Binding the NUDIX domain-containing protein from Bacteroidales posed a problem of chemical matching. Its surface mixes nonpolar side chains, charges and polar backbone groups, and any polar group buried by a binder needs a partner to replace the water it loses. A helical binder must supply those partners largely through side chains.

Target sequence: MKTSPHEMFPVVDTDGNVIGSATRGECHSGSKILHPVVHLHVVSDDGSLLLQKRALSKDIQPGRWDTAVGGHVDCGETPFQAVLREAAEELGIDAAGACFVGRYVFESSIERELVHTFYIVVEKHEFTADFAADEIDEVRFWTQEELRAAAGGGLLTENFEMEFERILPDILKKI

Starting minibinder, 69 residues: QEEEEERERLLARLVRVLRQFLHWQRVEAADAAAAAGESPEERRQREEDQEENRRVRQEFLRKLQEMLQ

A model of the two together, with the target as the first chain:
Amino acid sequence: MKTSPHEMFPVVDTDGNVIGSATRGECHSGSKILHPVVHLHVVSDDGSLLLQKRALSKDIQPGRWDTAVGGHVDCGETPFQAVLREAAEELGIDAAGACFVGRYVFESSIERELVHTFYIVVEKHEFTADFAADEIDEVRFWTQEELRAAAGGGLLTENFEMEFERILPDILKKI
Amino acid sequence: QEEEEERERLLARLVRVLRQFLHWQRVEAADAAAAAGESPEERRQREEDQEENRRVRQEFLRKLQEMLQ
């Protein structure tokens, strides 16, 4: 995952309609230009969640456990196409059949993202991943009990904790 | 021995496809139940989610058709 300040992202309104484009540098400069991203939760049949441990070399929240897959939507790409591409790139998995659960604006001090959250359901004992070792230190399933015990303790990324609290309960009702 | 392993892989694939369709049925049922008593804002959000999921399903079916050819 090489990042270039000249890489182009689509610019969207809060409904997700593409209204323009901007560089990565512009989107991450505090301008808060709204650009789309995807998150994919990988949920096992027993309700545990696959998380990725961010490599220690990462600039943001290194070594913390994060959502299974996450990334930007490229120009000309739908959010679903982006989630398929990112799942293949990051974990070597096929996310065809992912279910969409919601769209919301996430804002930080450096950027505004229109987040598109998806999930897939997998069988834990059959699941394998070929993850991108230069970006990810480890992947494993976490039980709900483990996640509740870890929440607020600095082990999980902030964006994952927000989605675990606000979005995952609705997903788990559908499992 | 190799034929048995191949048959097991095919069966596992078919089971995963079946699970995916059953899961979509559960999502549709949950959406229908949620429609009762929802506010206009909740309905708009549900309809947007349903539209996105229809696109996801169409793409999945298109990929399945390509694989079977």
């Amino acid at each position: 995952m090489k990042t270039s300040p000249h890489e182009m992202f689509p610019v969207v309104d809060t409904d997700g309609n593409v209204i323009g484009s901007a560089t990565r540098g512009e989107c991450h400069s505090g301008s808060k230009i709204l650009h789309p991203v995807v998150h994919l939760h990988v949920v096992s049949d027993d309700g545990s969640l696959l998380l990725q441990k961010r490599a220690l070399s990462k600039d943001i929240q290194p070594g913390r456990w994060d959502t299974a897959v996450g990334g930007h939507v490229d120009c000309g790409e739908t959010p679903f196409q982006a989630v398929l591409r990112e799942a293949a790139e990051e974990l070597g998995i096929d996310a065809a059949g992912a279910c969409f659960v919601g769209r919301y604006v996430f804002e930080s001090s450096i950027e505004r993202e229109l987040v598109h959250t998806f999930y897939i359901v997998v069988e834990k004992h059959e699941f394998t991943a070929d993850f991108a070792a230069d970006e990810i230190d480890e992947v494993r399933f976490w039980t709900q009990e483990e996640l509740r015990a870890a929440a607020g303790g600095g082990l999980l990324t902030e964006n994952f904790e927000m989605e675990f609290e606000r979005i995952l309960p609705d997903i788990l009702k559908k499992i | 021995q190799e034929e048995e392993e191949e048959r097991e892989r095919l069966l596992a694939r078919l089971v995963r496809v079946l699970r995916q369709f059953l899961h979509w049925q559960r999502v549709e049922a949950a959406d229908a139940a949620a429609a009762a008593g929802e506010s206009p804002e909740e309905r708009r959000q549900r309809e947007e989610d349903q539209e996105e999921n229809r696109r996801v399903r169409q793409e999945f079916l298109r990929k399945l058709q390509e694989m079977l050819q």

All structures here were modeled, so every binding effect is a prediction rather than a measurement. Each variant was made from the best design so far, the parent, and all mutations were in the binder. The first parent had no reliable pose on the target.

## Variant 1

Introducing p.His23Arg in helix 1 and p.Phe60Val in helix 2 lowered predicted binding. With neither design docking convincingly, no contact could account for the drop.

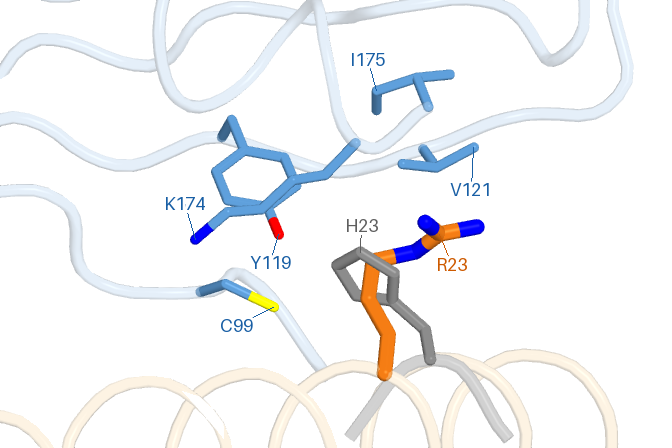
p.His23Arg near target Tyr119, Val121 and Lys174, with the old side chain gray, the new orange and target residues blue. Only one of the repeated predictions is pictured each time, with dashes for its possible hydrogen bonds; the text counts only contacts that most of the models share.

## Variant 2

The p.Glu48Asp, p.Glu59Thr, p.Lys63Arg variant was predicted to bind about as well as the parent. Helix 2 did acquire contacts: Asp48 grazed target Arg103, Thr59 rested on target Phe80, and Arg63 paired with target Asp94 while touching Ala96. These brought no net advantage, and the parent stayed.

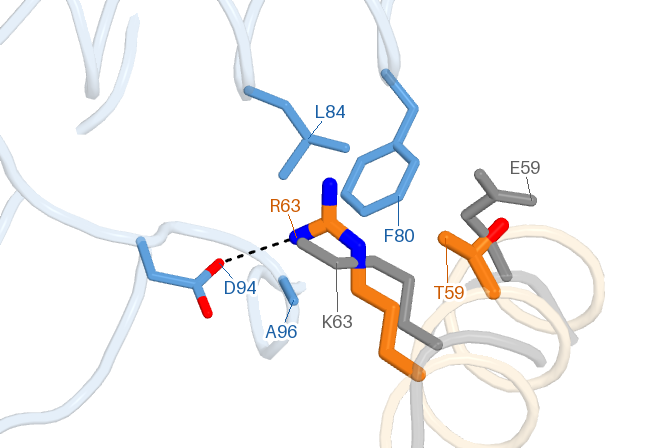
p.Lys63Arg and p.Glu59Thr with target Phe80, Asp94 and Ala96.

## Variant 3

Together, p.His23Val and p.Asp31Tyr in helix 1 and p.Asp49Val in helix 2 produced looser modeled binding. Trading polar groups for more hydrophobic ones yielded no dependable pose.

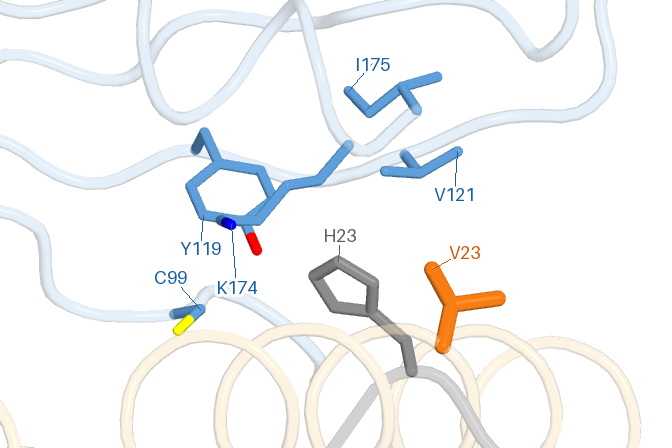
p.His23Val near target Tyr119, Val121 and Lys174.

## Variant 4

For p.Asn53Phe with p.Glu59Lys, the computed verdict was an impaired binder. Helix 2 gained a ring and a charge reversal, but its placement remained uncertain.

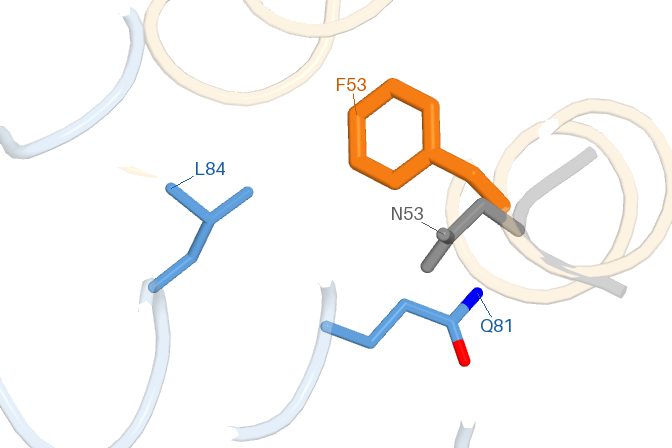
p.Asn53Phe near target Gln81 and Leu84, with the parent laid onto the variant's pose.

## Variant 5

Introducing p.Gln45Tyr and p.Val56Lys reduced expected binding. Both lay in helix 2, one adding an aromatic ring and the other charging a nonpolar position. No trustworthy interface emerged to explain the loss.

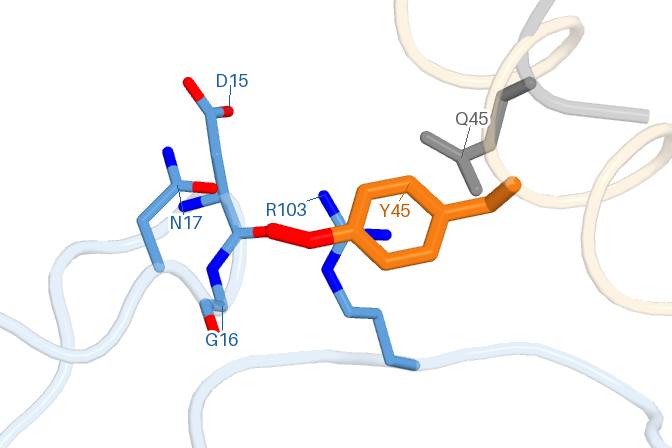
p.Gln45Tyr near target Asp15 and Arg103, with the parent laid onto the variant's pose.

## Variant 6

The p.Arg16His, p.Arg19Tyr, p.Asp31Trp variant was predicted to bind worse. Rings replaced three charged side chains along helix 1, and docking stayed unresolved.

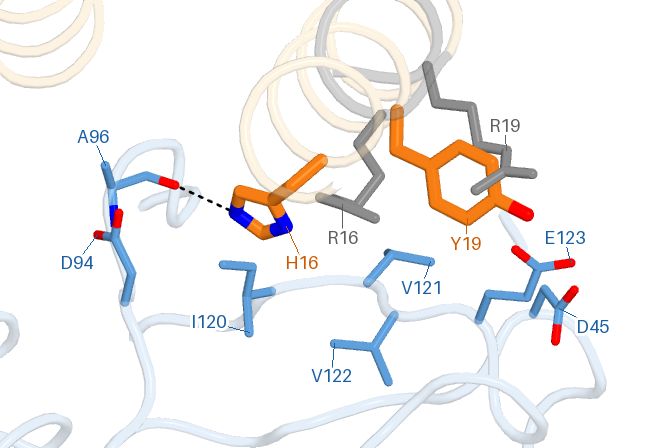
p.Arg19Tyr and p.Arg16His near target Asp94, Val121 and Glu123.

## Variant 7

Compared with the parent, p.Arg16Glu and p.His23Phe gave weaker computed binding. Helix 1 became more acidic and lost a polar ring, without finding a definite seat.

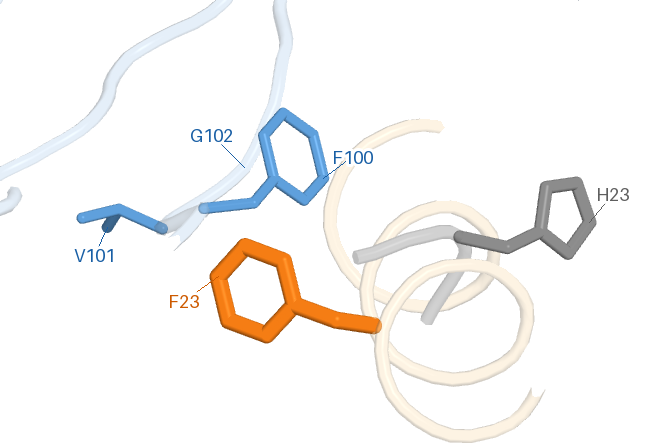
p.His23Phe near target Phe100 and Val101, with the parent laid onto the variant's pose.

## Variant 8

The combination of p.Trp24Phe, p.Val27Trp and p.Lys63Arg was judged a poorer binder in the model. Aromatic bulk moved a turn along helix 1, and the Arg63 contacts of variant 2 did not reliably recur.

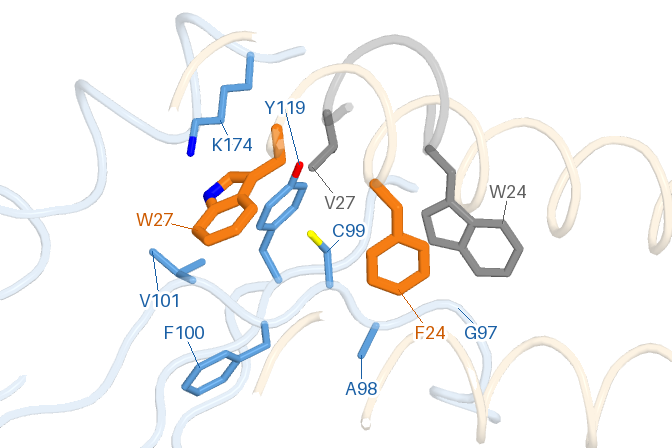
p.Val27Trp and p.Trp24Phe near target Gly97, Cys99 and Lys174.

## Variant 9

Introducing p.His23Ile, p.Trp24Tyr and p.Lys63Arg lowered predicted binding. This pairing of branched and aromatic side chains in helix 1 also left the complex undefined.

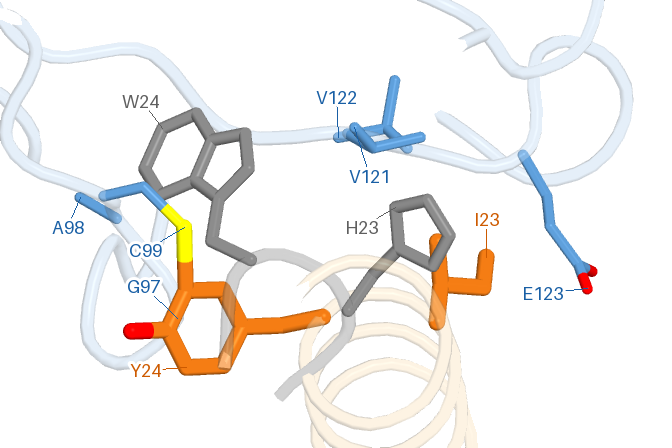
p.His23Ile and p.Trp24Tyr near target Gly97, Cys99 and Val121, with the parent laid onto the variant's pose.

## Variant 10

The p.Arg26Pro, p.Glu52Arg, p.Glu59Tyr variant was expected to bind less well. Proline lacks a backbone NH and may have disrupted helix 1, but without a credible pose its effect could not be separated from the helix 2 changes.

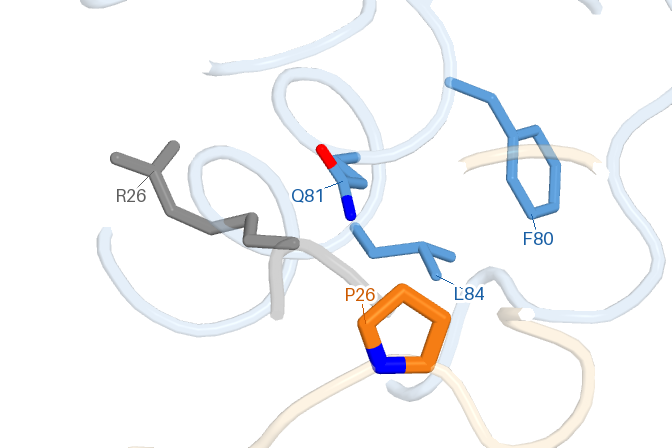
p.Arg26Pro near target Phe80 and Gln81, with the parent laid onto the variant's pose.

## Variant 11

Combining p.Arg19Lys, p.Asn53Tyr and p.Lys63Leu produced looser predicted binding. Helix 1 kept its charge and helix 2 grew more hydrophobic, with no firm contacts to interpret. The starting design remained the parent.

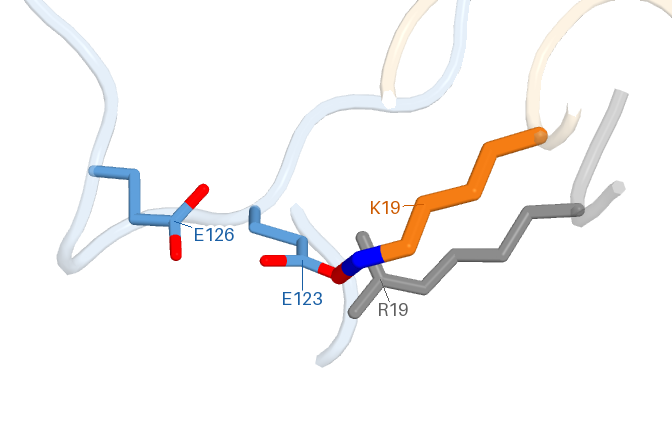
p.Arg19Lys near target Glu123 and Glu126.

## Variant 12

For p.Leu22Ala with p.Asp49Asn, the computed verdict was a greatly improved binder. A defined pose appeared, in which Asn49 of helix 2 lay against target strand residues Phe100 and Val101 and hydrogen-bonded to the Val101 backbone.

An amide can donate a hydrogen bond, unlike charged aspartate or the valine of variant 3, and is cheaper to bury than a carboxylate. That plausibly suited the strand. Ala22 in helix 1 made no lasting target contact, though removing the leucine could have helped indirectly. Both mutations were carried forward.

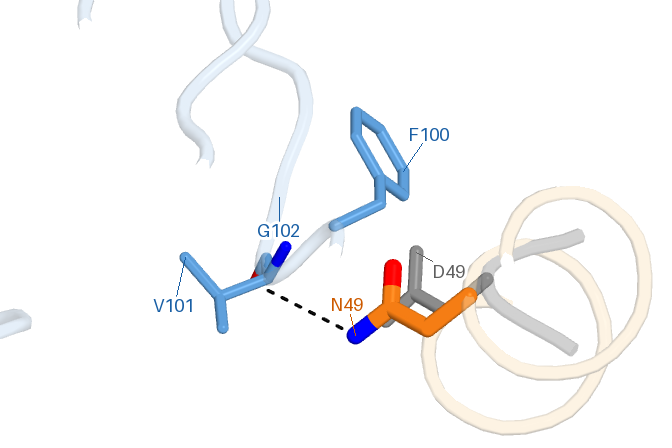
p.Asp49Asn with target Phe100, Val101 and Gly102.

## Variant 13

Introducing p.Glu3Arg, p.Ala32Asn and p.Glu51Arg reduced predicted binding. None of these positions, spread over both helices, held a target contact before or after, so the contacts left the loss unexplained. Variant 12 remained the parent.

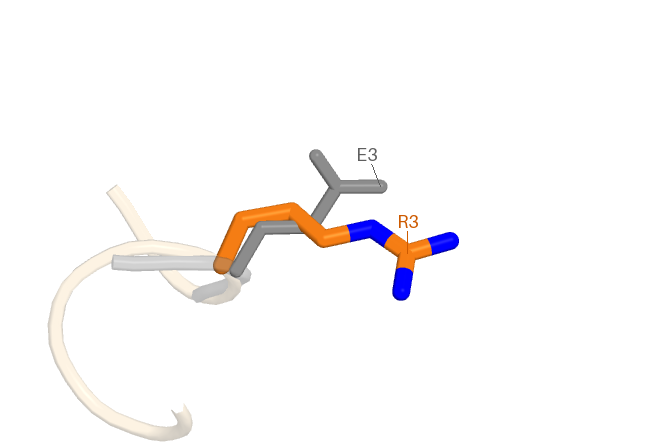
p.Glu3Arg, with no target residue close enough to draw.

## Variant 14

The p.His23Arg, p.Ala30Glu variant was predicted to bind far worse. In helix 1, His23 had packed against target Tyr119, Val121 and Lys174, hydrogen-bonding to Tyr119 and the Lys174 backbone. Arg23 kept only the Val121 contact. Ala30 had also touched target Lys174, but Glu30 found no steady partner, despite their opposite charges.

The pose shifted. Binder Arg13 gained a salt bridge to target Asp94, while binder Arg19 lost one to target Glu126 and binder Gln20 lost its bond to the target Gly97 backbone. Releasing Lys174 may have been costly, but neither mutation could be blamed alone, and the pair was dropped.

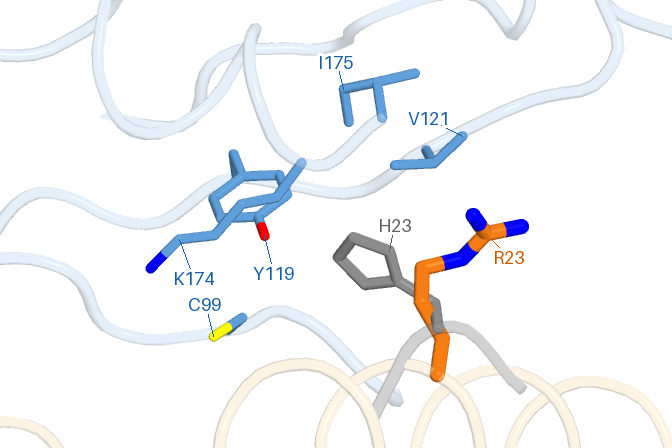
p.His23Arg with target Tyr119, Val121 and Lys174.

## Variant 15

Relative to the parent, p.His23Arg, p.Trp24Gln and p.Phe60Val produced much tighter modeled binding. Trp24 had simply leaned on target Gly97. Gln24 hydrogen-bonded to the backbone of both Gly97 and Ala98 in that loop and packed against target Cys99. A slim amide seemed well suited to these accessible peptide groups.

Arg23 again gave up the histidine's hydrogen bonds while retaining target Val121. In helix 2, Phe60 had covered target Ala96 and Gly97, whereas Val60 met target Phe80. As the pose moved, binder Arg13 and Arg16 formed salt bridges with target Asp94, and other links were lost, including binder Arg44 to target Asp15.

Arg23 and Val60 had fared poorly together in variant 1, so their value probably depended on context, perhaps on Gln24 and Asn49. All three mutations entered the new parent.

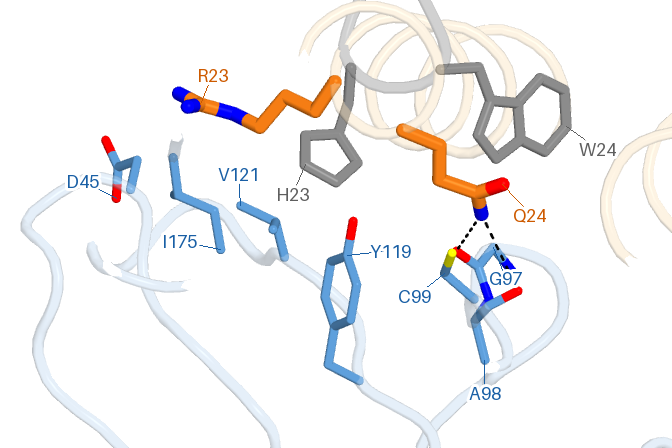
p.His23Arg and p.Trp24Gln with target Gly97, Ala98, Cys99 and Val121.

## Variant 16

For p.Glu52Ile with p.Val56Ile, the predicted verdict was an improved binder. Glu52 had only brushed target Phe100, whereas Ile52 packed against it. One turn along helix 2, Ile56 kept the valine's contact with target Phe80 using a slightly larger side chain. Binder Glu48 also gained a salt bridge to target Arg103.

Branched hydrocarbons suit phenylalanine rings, so better nonpolar packing was a likely explanation, though the mutations were not tested separately. Both were kept.

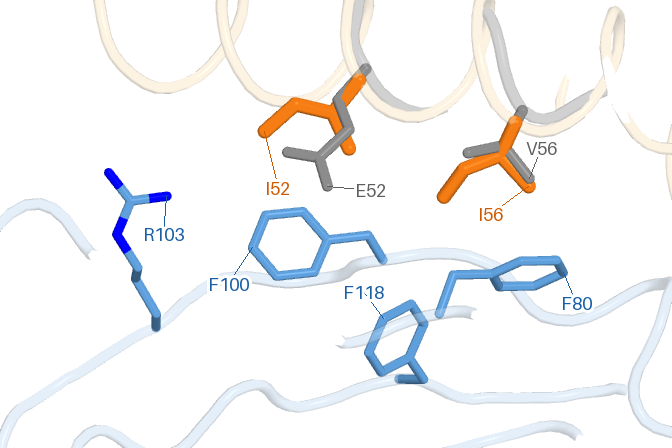
p.Val56Ile and p.Glu52Ile with target Phe80, Phe100 and Arg103.

## Variant 17

Introducing p.Gln24Trp, p.Asp31Glu and p.Val60Gly sharply lowered predicted binding. Trp24 touched target Gly97 but forfeited the glutamine's backbone hydrogen bonds and its Cys99 contact. Gly60, lacking a side chain, let go of target Phe80 and may have loosened helix 2. Glu31 preserved the salt bridge to target Lys174, though not the aspartate's packing.

Binder Arg23 also exchanged its contact with target Ile175 for a salt bridge to Glu123. The losses at positions 24 and 60 looked the likeliest causes, and the parent stayed.

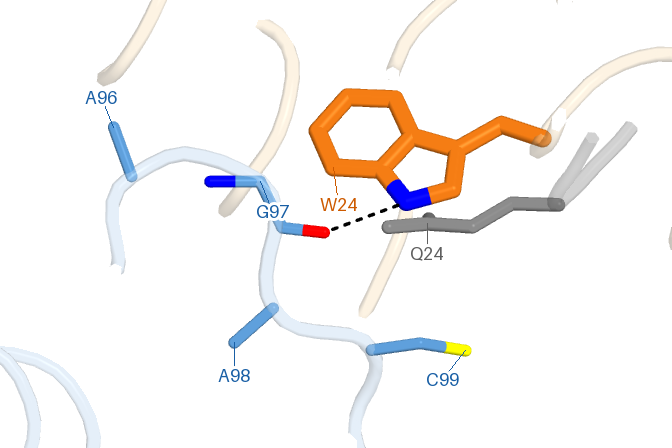
p.Gln24Trp with target Gly97, Ala98 and Cys99.

## Variant 18

The p.Gln20His, p.Asn53Trp, p.Val60Phe variant was predicted to bind far worse, and it no longer docked reliably. In the parent, Gln20 had packed on target Gly97 and Ile120 and bonded to the Val121 backbone. Asn53 had lain against target Cys99 and Phe100, bonding to the Phe100 backbone, while Val60 had touched target Phe80.

Rings probably could not reproduce the amides' close fit, although all three positions changed together, and Phe60 had been accommodated in the pose of variant 12.

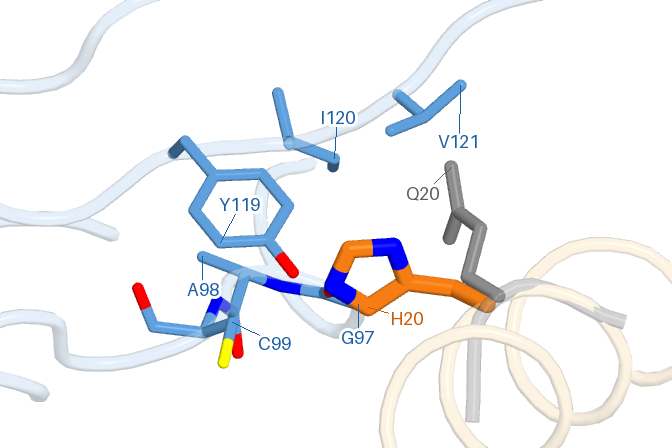
p.Gln20His near target Gly97, Ile120 and Val121, with the variant laid onto the parent's pose.

## What the target wanted

The best design was variant 16, with a confidently modeled interface and far better predicted binding than the start. It carried p.Leu22Ala, p.His23Arg, p.Trp24Gln, p.Asp49Asn, p.Glu52Ile, p.Val56Ile and p.Phe60Val.

Final sequence: QEEEEERERLLARLVRVLRQFARQQRVEAADAAAAAGESPEERRQREENQEINRRIRQEVLRKLQEMLQ

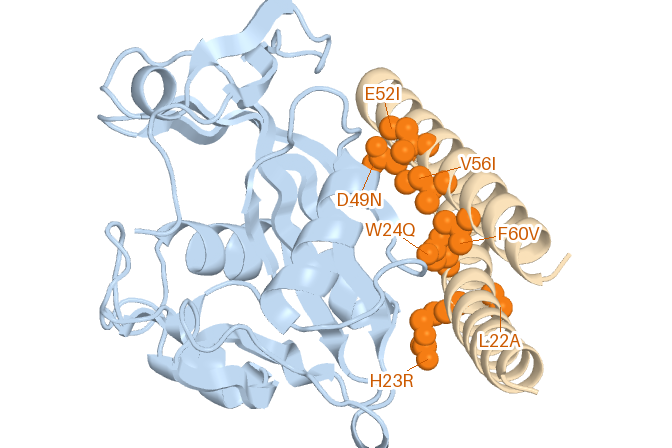
The final complex, with the target pale blue, the binder pale orange and side chains differing from the start as orange spheres.

The predictions favored neutral amides facing the target's backbone: binder Gln20 at Val121, Gln24 at Gly97 and Ala98, Asn49 at Val101, and Asn53 at Phe100. Beside these, they favored branched nonpolar side chains on helix 2, with binder Ile52 on target Phe100 and Ile56 and Val60 on target Phe80. Helix 1 added packing from Phe21, Arg23 and Val27 against target Gly97, Val121 and Lys174, respectively.

Complementary charges completed the modeled interface, pairing binder Arg13 and Arg16 with target Asp94, binder Asp31 with target Lys174, and binder Glu48 with target Arg103.

The predictions disfavored combinations that put rings in place of the backbone-binding amides or removed the side chain at binder position 60, and a new salt bridge did not guarantee a gain. Because mutations always came in groups, these preferences remained inferences from the combinations tried.